The surface this binder covers is a patch of loops and short stretches of strand on a cupin domain-containing protein from an unclassified Novosphingobium. It mixes hydrophobic side chains with small polar residues and several acidic ones. The binder is a 70-residue minibinder that lays its first two helices across the patch.

Target sequence: MFEALGGDVLKVPVTGSAVLRGGGDWRPSDTPGFWVKPLVEDADAGVRTWLMKSDPGANSALHSHGEIEQIYVLEGQFSDAEASYGPGDFIVRAPGAPHLTTCEAGSLSLVIYSPDARSRA

Starting design: NMAEEYAELLARNFKKAKTEEELRRLRIVAVHFAEHEPKDAEAFIKKLKDPELKKIFEEVKEEAERKRAQ

The two are predicted to dock like this:
Amino acid sequence: MFEALGGDVLKVPVTGSAVLRGGGDWRPSDTPGFWVKPLVEDADAGVRTWLMKSDPGANSALHSHGEIEQIYVLEGQFSDAEASYGPGDFIVRAPGAPHLTTCEAGSLSLVIYSPDARSRA
Amino acid sequence: NMAEEYAELLARNFKKAKTEEELRRLRIVAVHFAEHEPKDAEAFIKKLKDPELKKIFEEVKEEAERKRAQ
Repeated sequence: MFEALGGDVLKVPVTGSAVLRGGGDWRPSDTPGFWVKPLVEDADAGVRTWLMKSDPGANSALHSHGEIEQIYVLEGQFSDAEASYGPGDFIVRAPGAPHLTTCEAGSLSLVIYSPDARSRA
Repeated sequence: NMAEEYAELLARNFKKAKTEEELRRLRIVAVHFAEHEPKDAEAFIKKLKDPELKKIFEEVKEEAERKRAQ
């Protein structure tokens, strides 16, 4: 269970609905210039949803992960090998797909990580 | 491997690019890749058969080397 450390982070409720009001603190990620604000973190449900903010000029290292990554761009711009993305764009990254981002102007996005129930060779 | 897969993705997108802005953006991403994965970038260049792609990736490698020297 994530504690309310400088703001609440939701788990999937047992019943009904839960709301997270705006606010909360940005936390540094493992990559300089990238910041996260967790909205949902529930390991038992396999769900994590973050706001992600990049500083102008920030770049990620090449990485991959087994989760399906979905990204909705709210502000700014970032790029990868396939395209440049701006506000209103929605990106789905395949599980295991290597990716690296560059952020000339900085960006703000909603990022959702979901488990991949499929099997692929 | 992950770096080889990514280099292949870069190469495909260089071939698809239709505008100078797309090429400029791709070059920034590719240089960053080569800066942080220099051995994998070098290995990929040796495998390339397309002379246009080979030239592009050689230029990317040289730029990445200049940035690392700073």

At the outset, the binder's first helix lies over the target's Leu62, Pro98 and the loop at Ala81 and Glu82. The second helix shares that loop and reaches toward the target's Asn59, Thr102 and Glu104. Each candidate is made from the best design so far and compared with it. All the structures and outcomes here are computed predictions, and none has been measured in an experiment.

The first candidate, Ile28Leu, is predicted to bind about as well as the starting design. Position 28 sits on the binder's second helix, and either side chain rests against the target's Thr102 and Glu104. The two are equally large and differ in where they branch, which seems to matter little here. Isoleucine stays.

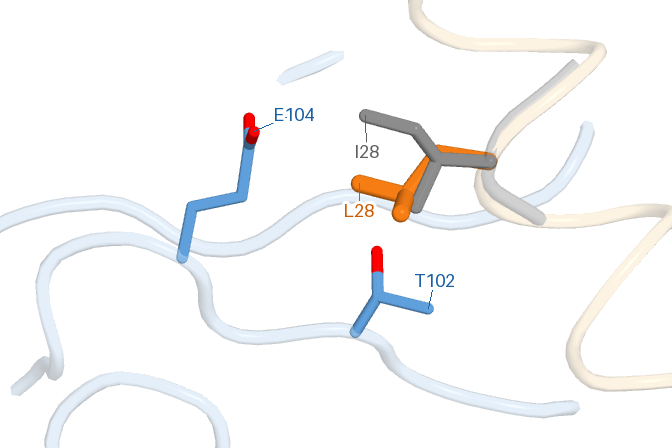
Ile28Leu beside the target's Thr102 and Glu104, with the old side chain in gray, the new one in orange and target residues in blue. Throughout, dashed lines are the polar contacts of just the one model drawn; only those that persist from model to model count as bonds in the text.

As far as predicted binding goes, Leu10Ala is highly detrimental. Leu10, on the binder's first helix, touches the target's Ala81, and with alanine there the binder can no longer be placed reliably. That modest contact hardly explains so large a loss. Leucine may also help hold the binder's helices together, and it is retained.

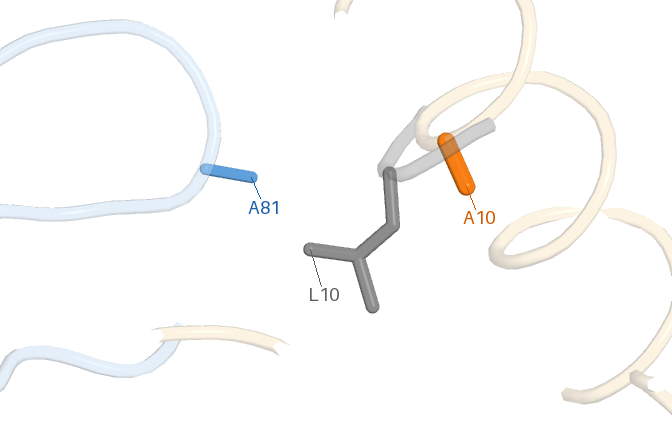
Leu10Ala near the target's Ala81, with the variant laid onto the earlier design's pose.

The Leu26Val variant is modelled as engaging the target about as strongly as the best design so far. From the second helix, leucine leans on the target's Ala81, while the shorter valine only grazes it. Meanwhile the binder's Arg25 gains a hydrogen bond to the backbone of that same alanine, which may offset the loss. The replacement is not carried forward.

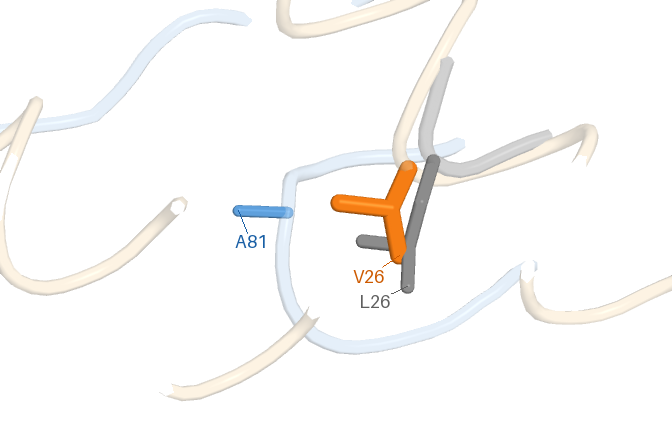
Leu26Val next to the target's Ala81.

If Tyr6Ala goes ahead, the best design so far is expected to remain the better binder. The binder's Tyr6 spreads from the first helix over the target's Leu62, Ala81, Pro98, His99 and Leu100. Alanine's methyl group probably leaves this largely hydrophobic surface uncovered, though the variant gives no dependable pose to inspect. Tyrosine stays.

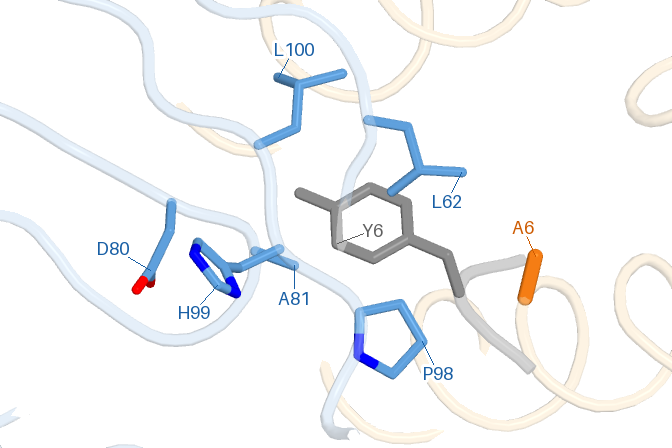
Tyr6Ala laid onto the earlier design's pose, among target residues including Leu62, Pro98, His99 and Leu100.

Incorporating Asn13Val is predicted to make little difference to affinity. Like asparagine, valine at this first-helix position sits against the target's Ala81 and Glu82, although the binder's Tyr6, Leu9 and Leu10 lose touch with that alanine. A nonpolar side chain has little to offer the charged end of a glutamate, and the replacement is set aside.

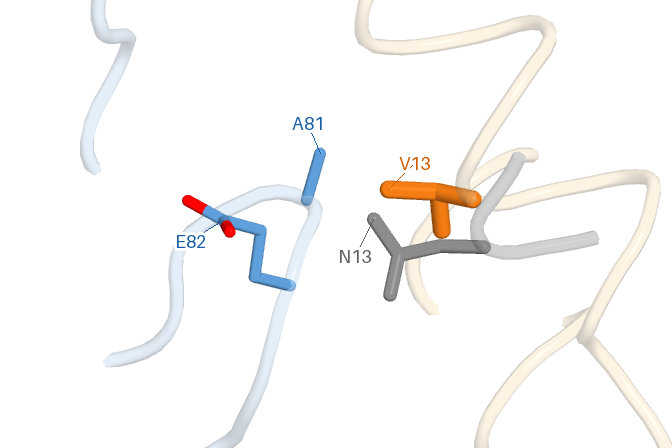
Asn13Val facing the target's Ala81 and Glu82.

Tyr6Met is expected to leave affinity essentially intact. Methionine still reaches the target's Leu62, Pro98 and His99, while giving up Ala81 and Leu100. Set beside the alanine result, this suggests that position 6 needs hydrophobic bulk but can do without an aromatic ring. With nothing gained, the design keeps tyrosine.

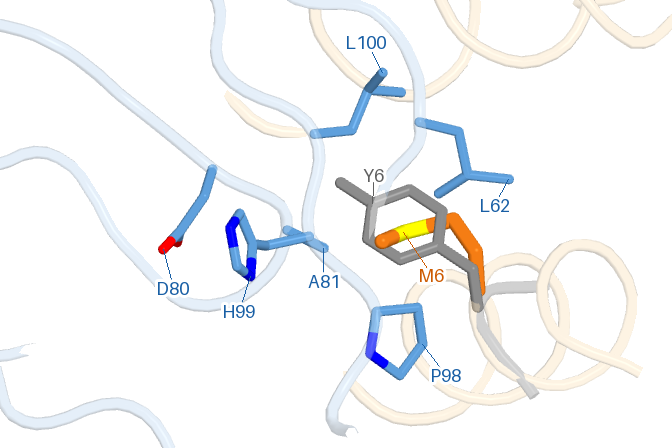
Tyr6Met among target residues including Leu62, Ala81, Pro98, His99 and Leu100.

The next candidate pairs Val29Asp with Glu37Asp, and its predicted binding is far worse. The binder's Val29, on the second helix, lies against the target's Asp80, while its Glu37, in the following loop, just brushes the target's Leu62. No convincing pose emerges for the variant. Pressing one carboxylate against another at position 29 is a plausible cause, but the two effects cannot be separated. Both replacements are dropped.

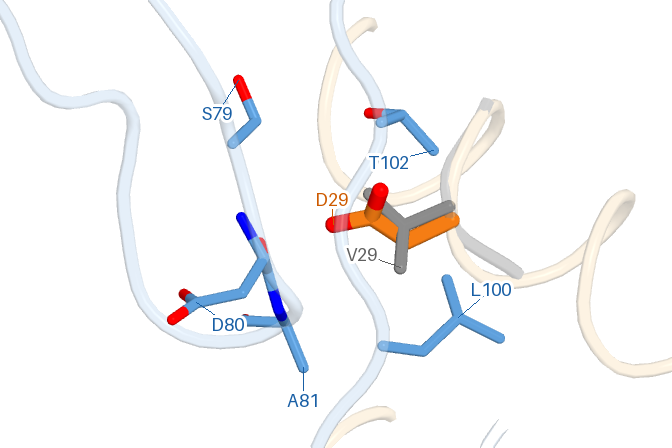
Val29Asp laid onto the earlier design's pose, near target residues including Asp80, Leu100 and Thr102.

For computed binding, Met2Ala together with Arg25Asn is detrimental. Near the start of the first helix, the binder's Met2 covers the target's Leu62, His63, Ser64 and Pro98. On the second, Arg25 lies along the target's Ser79, Ala83 and Ser84 and hydrogen bonds to the backbone of Asp80. Both new side chains are shorter, so lost reach at either site could be responsible. The variant's placement is uncertain, and neither replacement is kept.

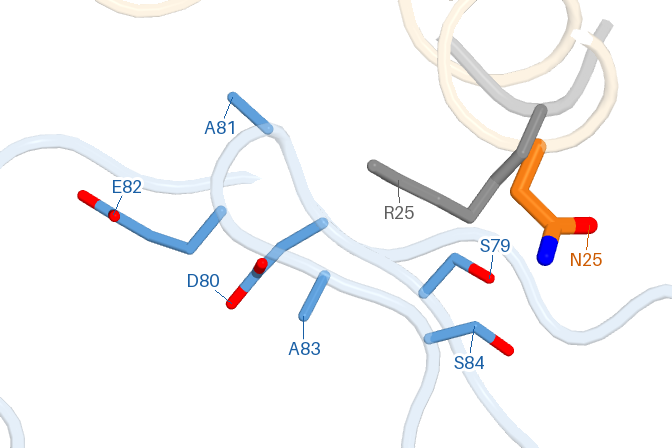
Arg25Asn beside the target's stretch from Ser79 to Ser84.

With Met2Phe and Glu5Phe, the binder is predicted to engage the target less strongly than the best design so far. Both original first-helix residues touch the target's Pro98. Aromatic rings often stack well on proline, yet this variant settles into no trustworthy pose. One or both rigid rings may fit poorly where flexible chains could adapt, and the pair is discarded.

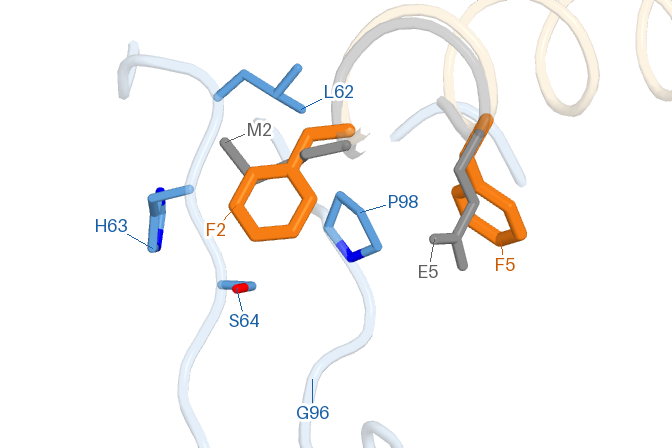
Met2Phe and Glu5Phe with the target's Leu62, His63, Ser64, Gly96 and Pro98.

If His32Ala and Glu37His go ahead, the best design so far is predicted to be outperformed by a wide margin. On the second helix, His32 touches the target's Asn59, Leu100 and Thr102 and hydrogen bonds to the backbone of Ser60, whereas alanine simply rests on Asn59. In the binder's loop, His37 lies against the target's Leu62 and bonds to its backbone, where glutamate made only glancing contact.

The binder's unchanged His36 also joins in, bonding to the target's Asn59 and touching Ser60. Perhaps a smaller residue at 32 lets this end of the helix settle while His37 anchors it, but neither replacement can be credited alone. Both are carried forward.

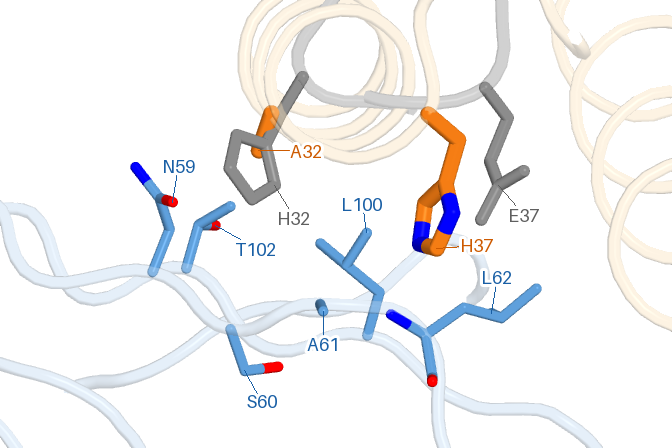
His32Ala and Glu37His with the target's Asn59 to Leu62, Leu100 and Thr102.

Incorporating Leu10Ala into this updated design is predicted to reduce affinity sharply. Once again the binder's leucine touches the target's Ala81, and the alanine variant cannot be positioned with confidence. The new contacts around binder positions 36 and 37 do not rescue it, which fits a structural role for leucine without proving one. Leucine stays.

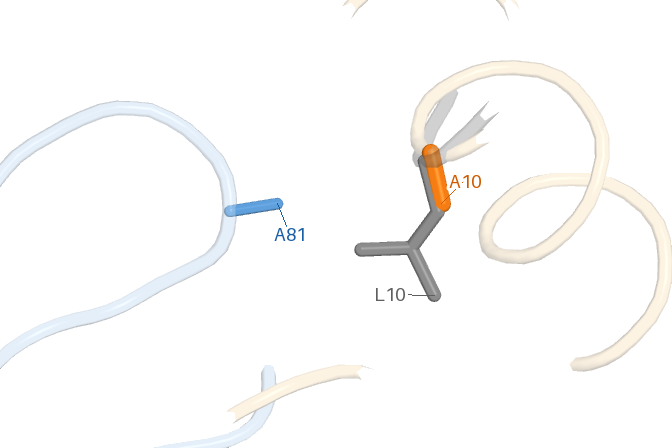
Leu10Ala and the target's Ala81, with the variant overlaid on the earlier design's pose.

His36Gln is expected to raise affinity for the target. At the end of the second helix, histidine bonds to the target's Asn59 and touches Ser60 and Ala61. Glutamine keeps the Ala61 contact and hydrogen bonds to the backbone of Ser60 and Leu62. Its amide can donate and accept at once, which probably suits the exposed backbone of this loop. Although the binder's Asn13 and His37 lose their bonds to the target's backbone, this becomes the best design so far.

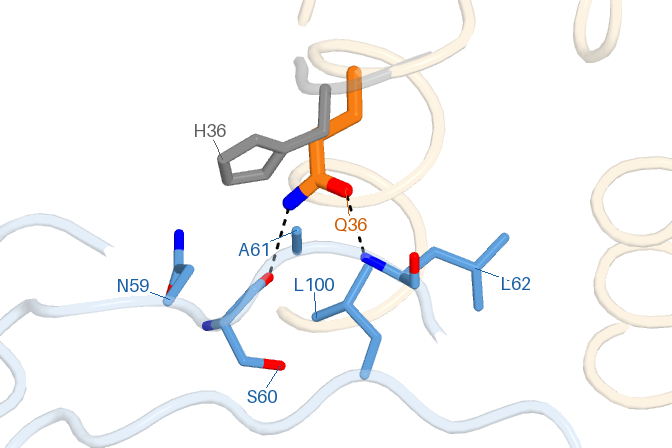
His36Gln alongside the target's Asn59, Ser60, Ala61, Leu62 and Leu100.

The candidate carrying Met2Lys and Arg25Glu is predicted to bind far worse, and it adopts a different pose. Binder position 2 leaves the target's Leu62, His63 and Pro98 and only skims Gln77, Ser84 and Glu104. Position 25 gives up its bonds to the backbone of the target's Asp80 and Ala81, landing by Leu62 and Pro98 and bonding to Ser64. A charge on a hydrophobic patch, or an acid facing an acidic stretch, could each upset the original arrangement. Neither replacement is kept.

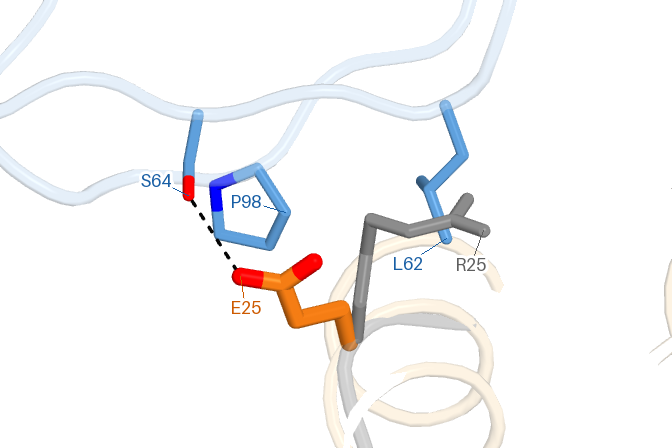
Arg25Glu with the target's Leu62, Ser64 and Pro98, the old binder laid onto the new pose.

In terms of predicted binding, Asn13Lys is beneficial. By this stage the binder's asparagine scarcely reaches the target's Ala81 and Glu82. Lysine, longer and positively charged, forms a salt bridge with that glutamate. Since valine touched the same residue earlier without benefit, the complementary charge is the likely reason. Lysine joins the best design so far.

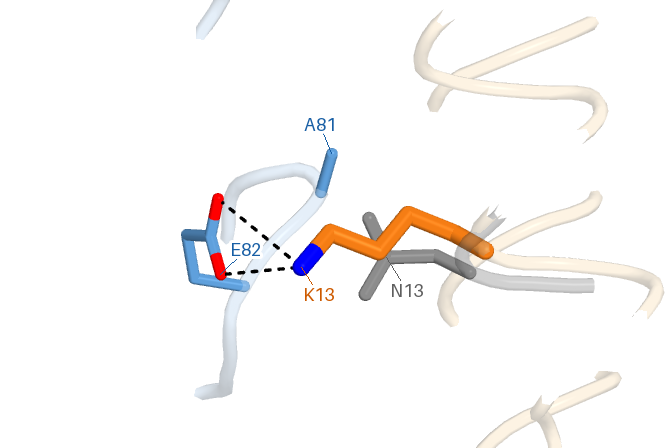
Asn13Lys facing the target's Ala81 and Glu82.

The Glu8Gln variant is computed to engage the target about as strongly as the best design so far. Position 8 is on the first helix, but neither side chain makes lasting contact with the target. Removing a negative charge here appears to offer nothing, even with an acidic patch to bind, so glutamate remains.

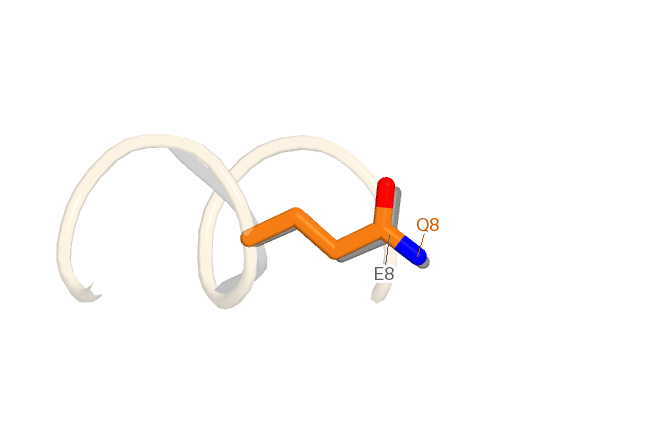
Glu8Gln on the binder, with no target residue close enough to be drawn.

If Glu62Ala goes ahead, the best design so far is expected to be roughly matched. This position is on the binder's fourth helix, and neither glutamate nor alanine holds a contact with the target, so there is presumably little to gain or lose. The replacement is left out.

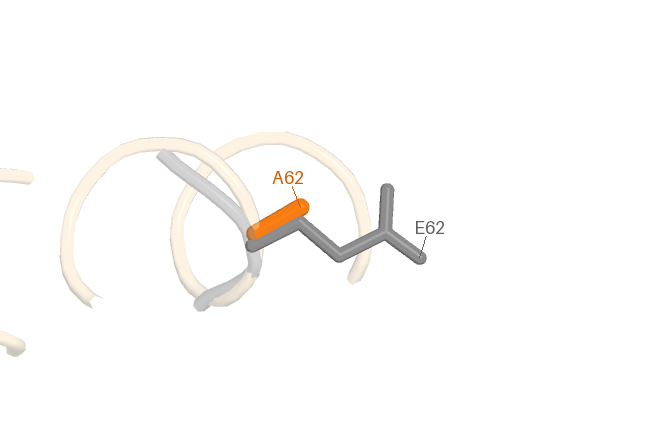
Glu62Ala on the binder, with no target residue near enough to appear.

Incorporating Tyr6Phe is not predicted to alter affinity appreciably. Phenylalanine covers the target's Leu62, Pro98, His99 and Leu100 just as tyrosine does, and also touches Ala81. The hydroxyl therefore looks dispensable, in line with the earlier methionine result. Tyrosine is retained.

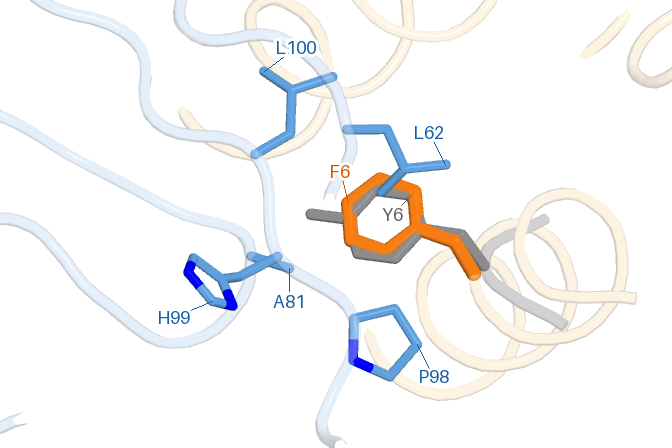
Tyr6Phe among the target's Leu62, Ala81, Pro98, His99 and Leu100.

Ala7Gly is expected to leave affinity about where it is. Neither residue at this first-helix position has a persistent contact with the target. Glycine generally makes a helix less stable, but no such cost shows in this comparison. Alanine stays.

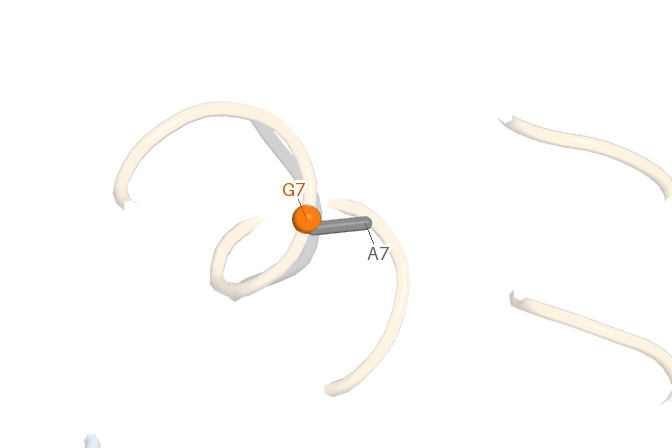
Ala7Gly on the binder, with no target residue within drawing distance.

The best design overall carries Asn13Lys, His32Ala, His36Gln and Glu37His. It is predicted to bind far better than the starting design, and its interface is modelled with confidence.

Final design: NMAEEYAELLARKFKKAKTEEELRRLRIVAVAFAEQHPKDAEAFIKKLKDPELKKIFEEVKEEAERKRAQ

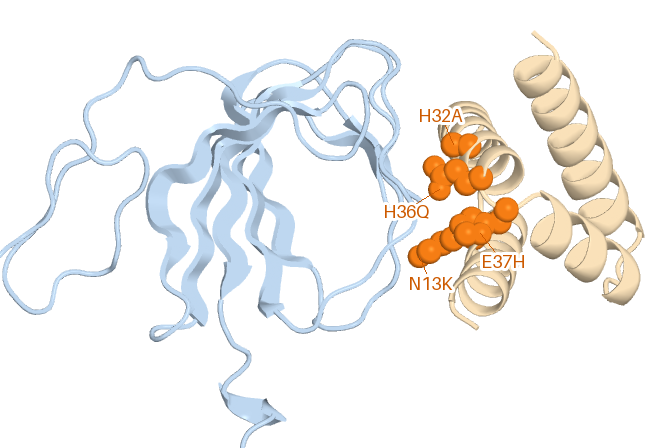
The whole final complex, with the target in pale blue, the binder in pale orange and the side chains that differ from the start as orange spheres.

On the binder's first helix, the predictions favor a sizeable hydrophobic side chain at position 6, over the target's Leu62, Pro98 and His99. Tyrosine, phenylalanine and methionine all serve. They favor leucine over alanine at 10, possibly for the sake of the binder's own fold, and lysine at 13 to meet the target's Glu82. Flexible methionine at 2 looks worth keeping, though it is only ever replaced alongside another residue.

On the second helix, the favored design pairs its Arg24 with the target's Glu104 and uses its Arg25 to hold the backbone of the target's Asp80 and Ala81. Aliphatic residues fill binder positions 26, 28 and 29, with some freedom of shape at the first two. Facing the target's loop from Asn59 to Leu62, the predictions favor small alanine at 32 combined with histidine at 37, and a glutamine at 36 that can hydrogen bond to the backbone.

They argue against trimming binder position 6 or 10 to alanine. With less certainty, because the evidence comes from paired replacements, they also argue against acids at 25 or 29 near the target's Asp80, shorter side chains at 2 and 25, lysine at 2, and phenylalanines at both 2 and 5.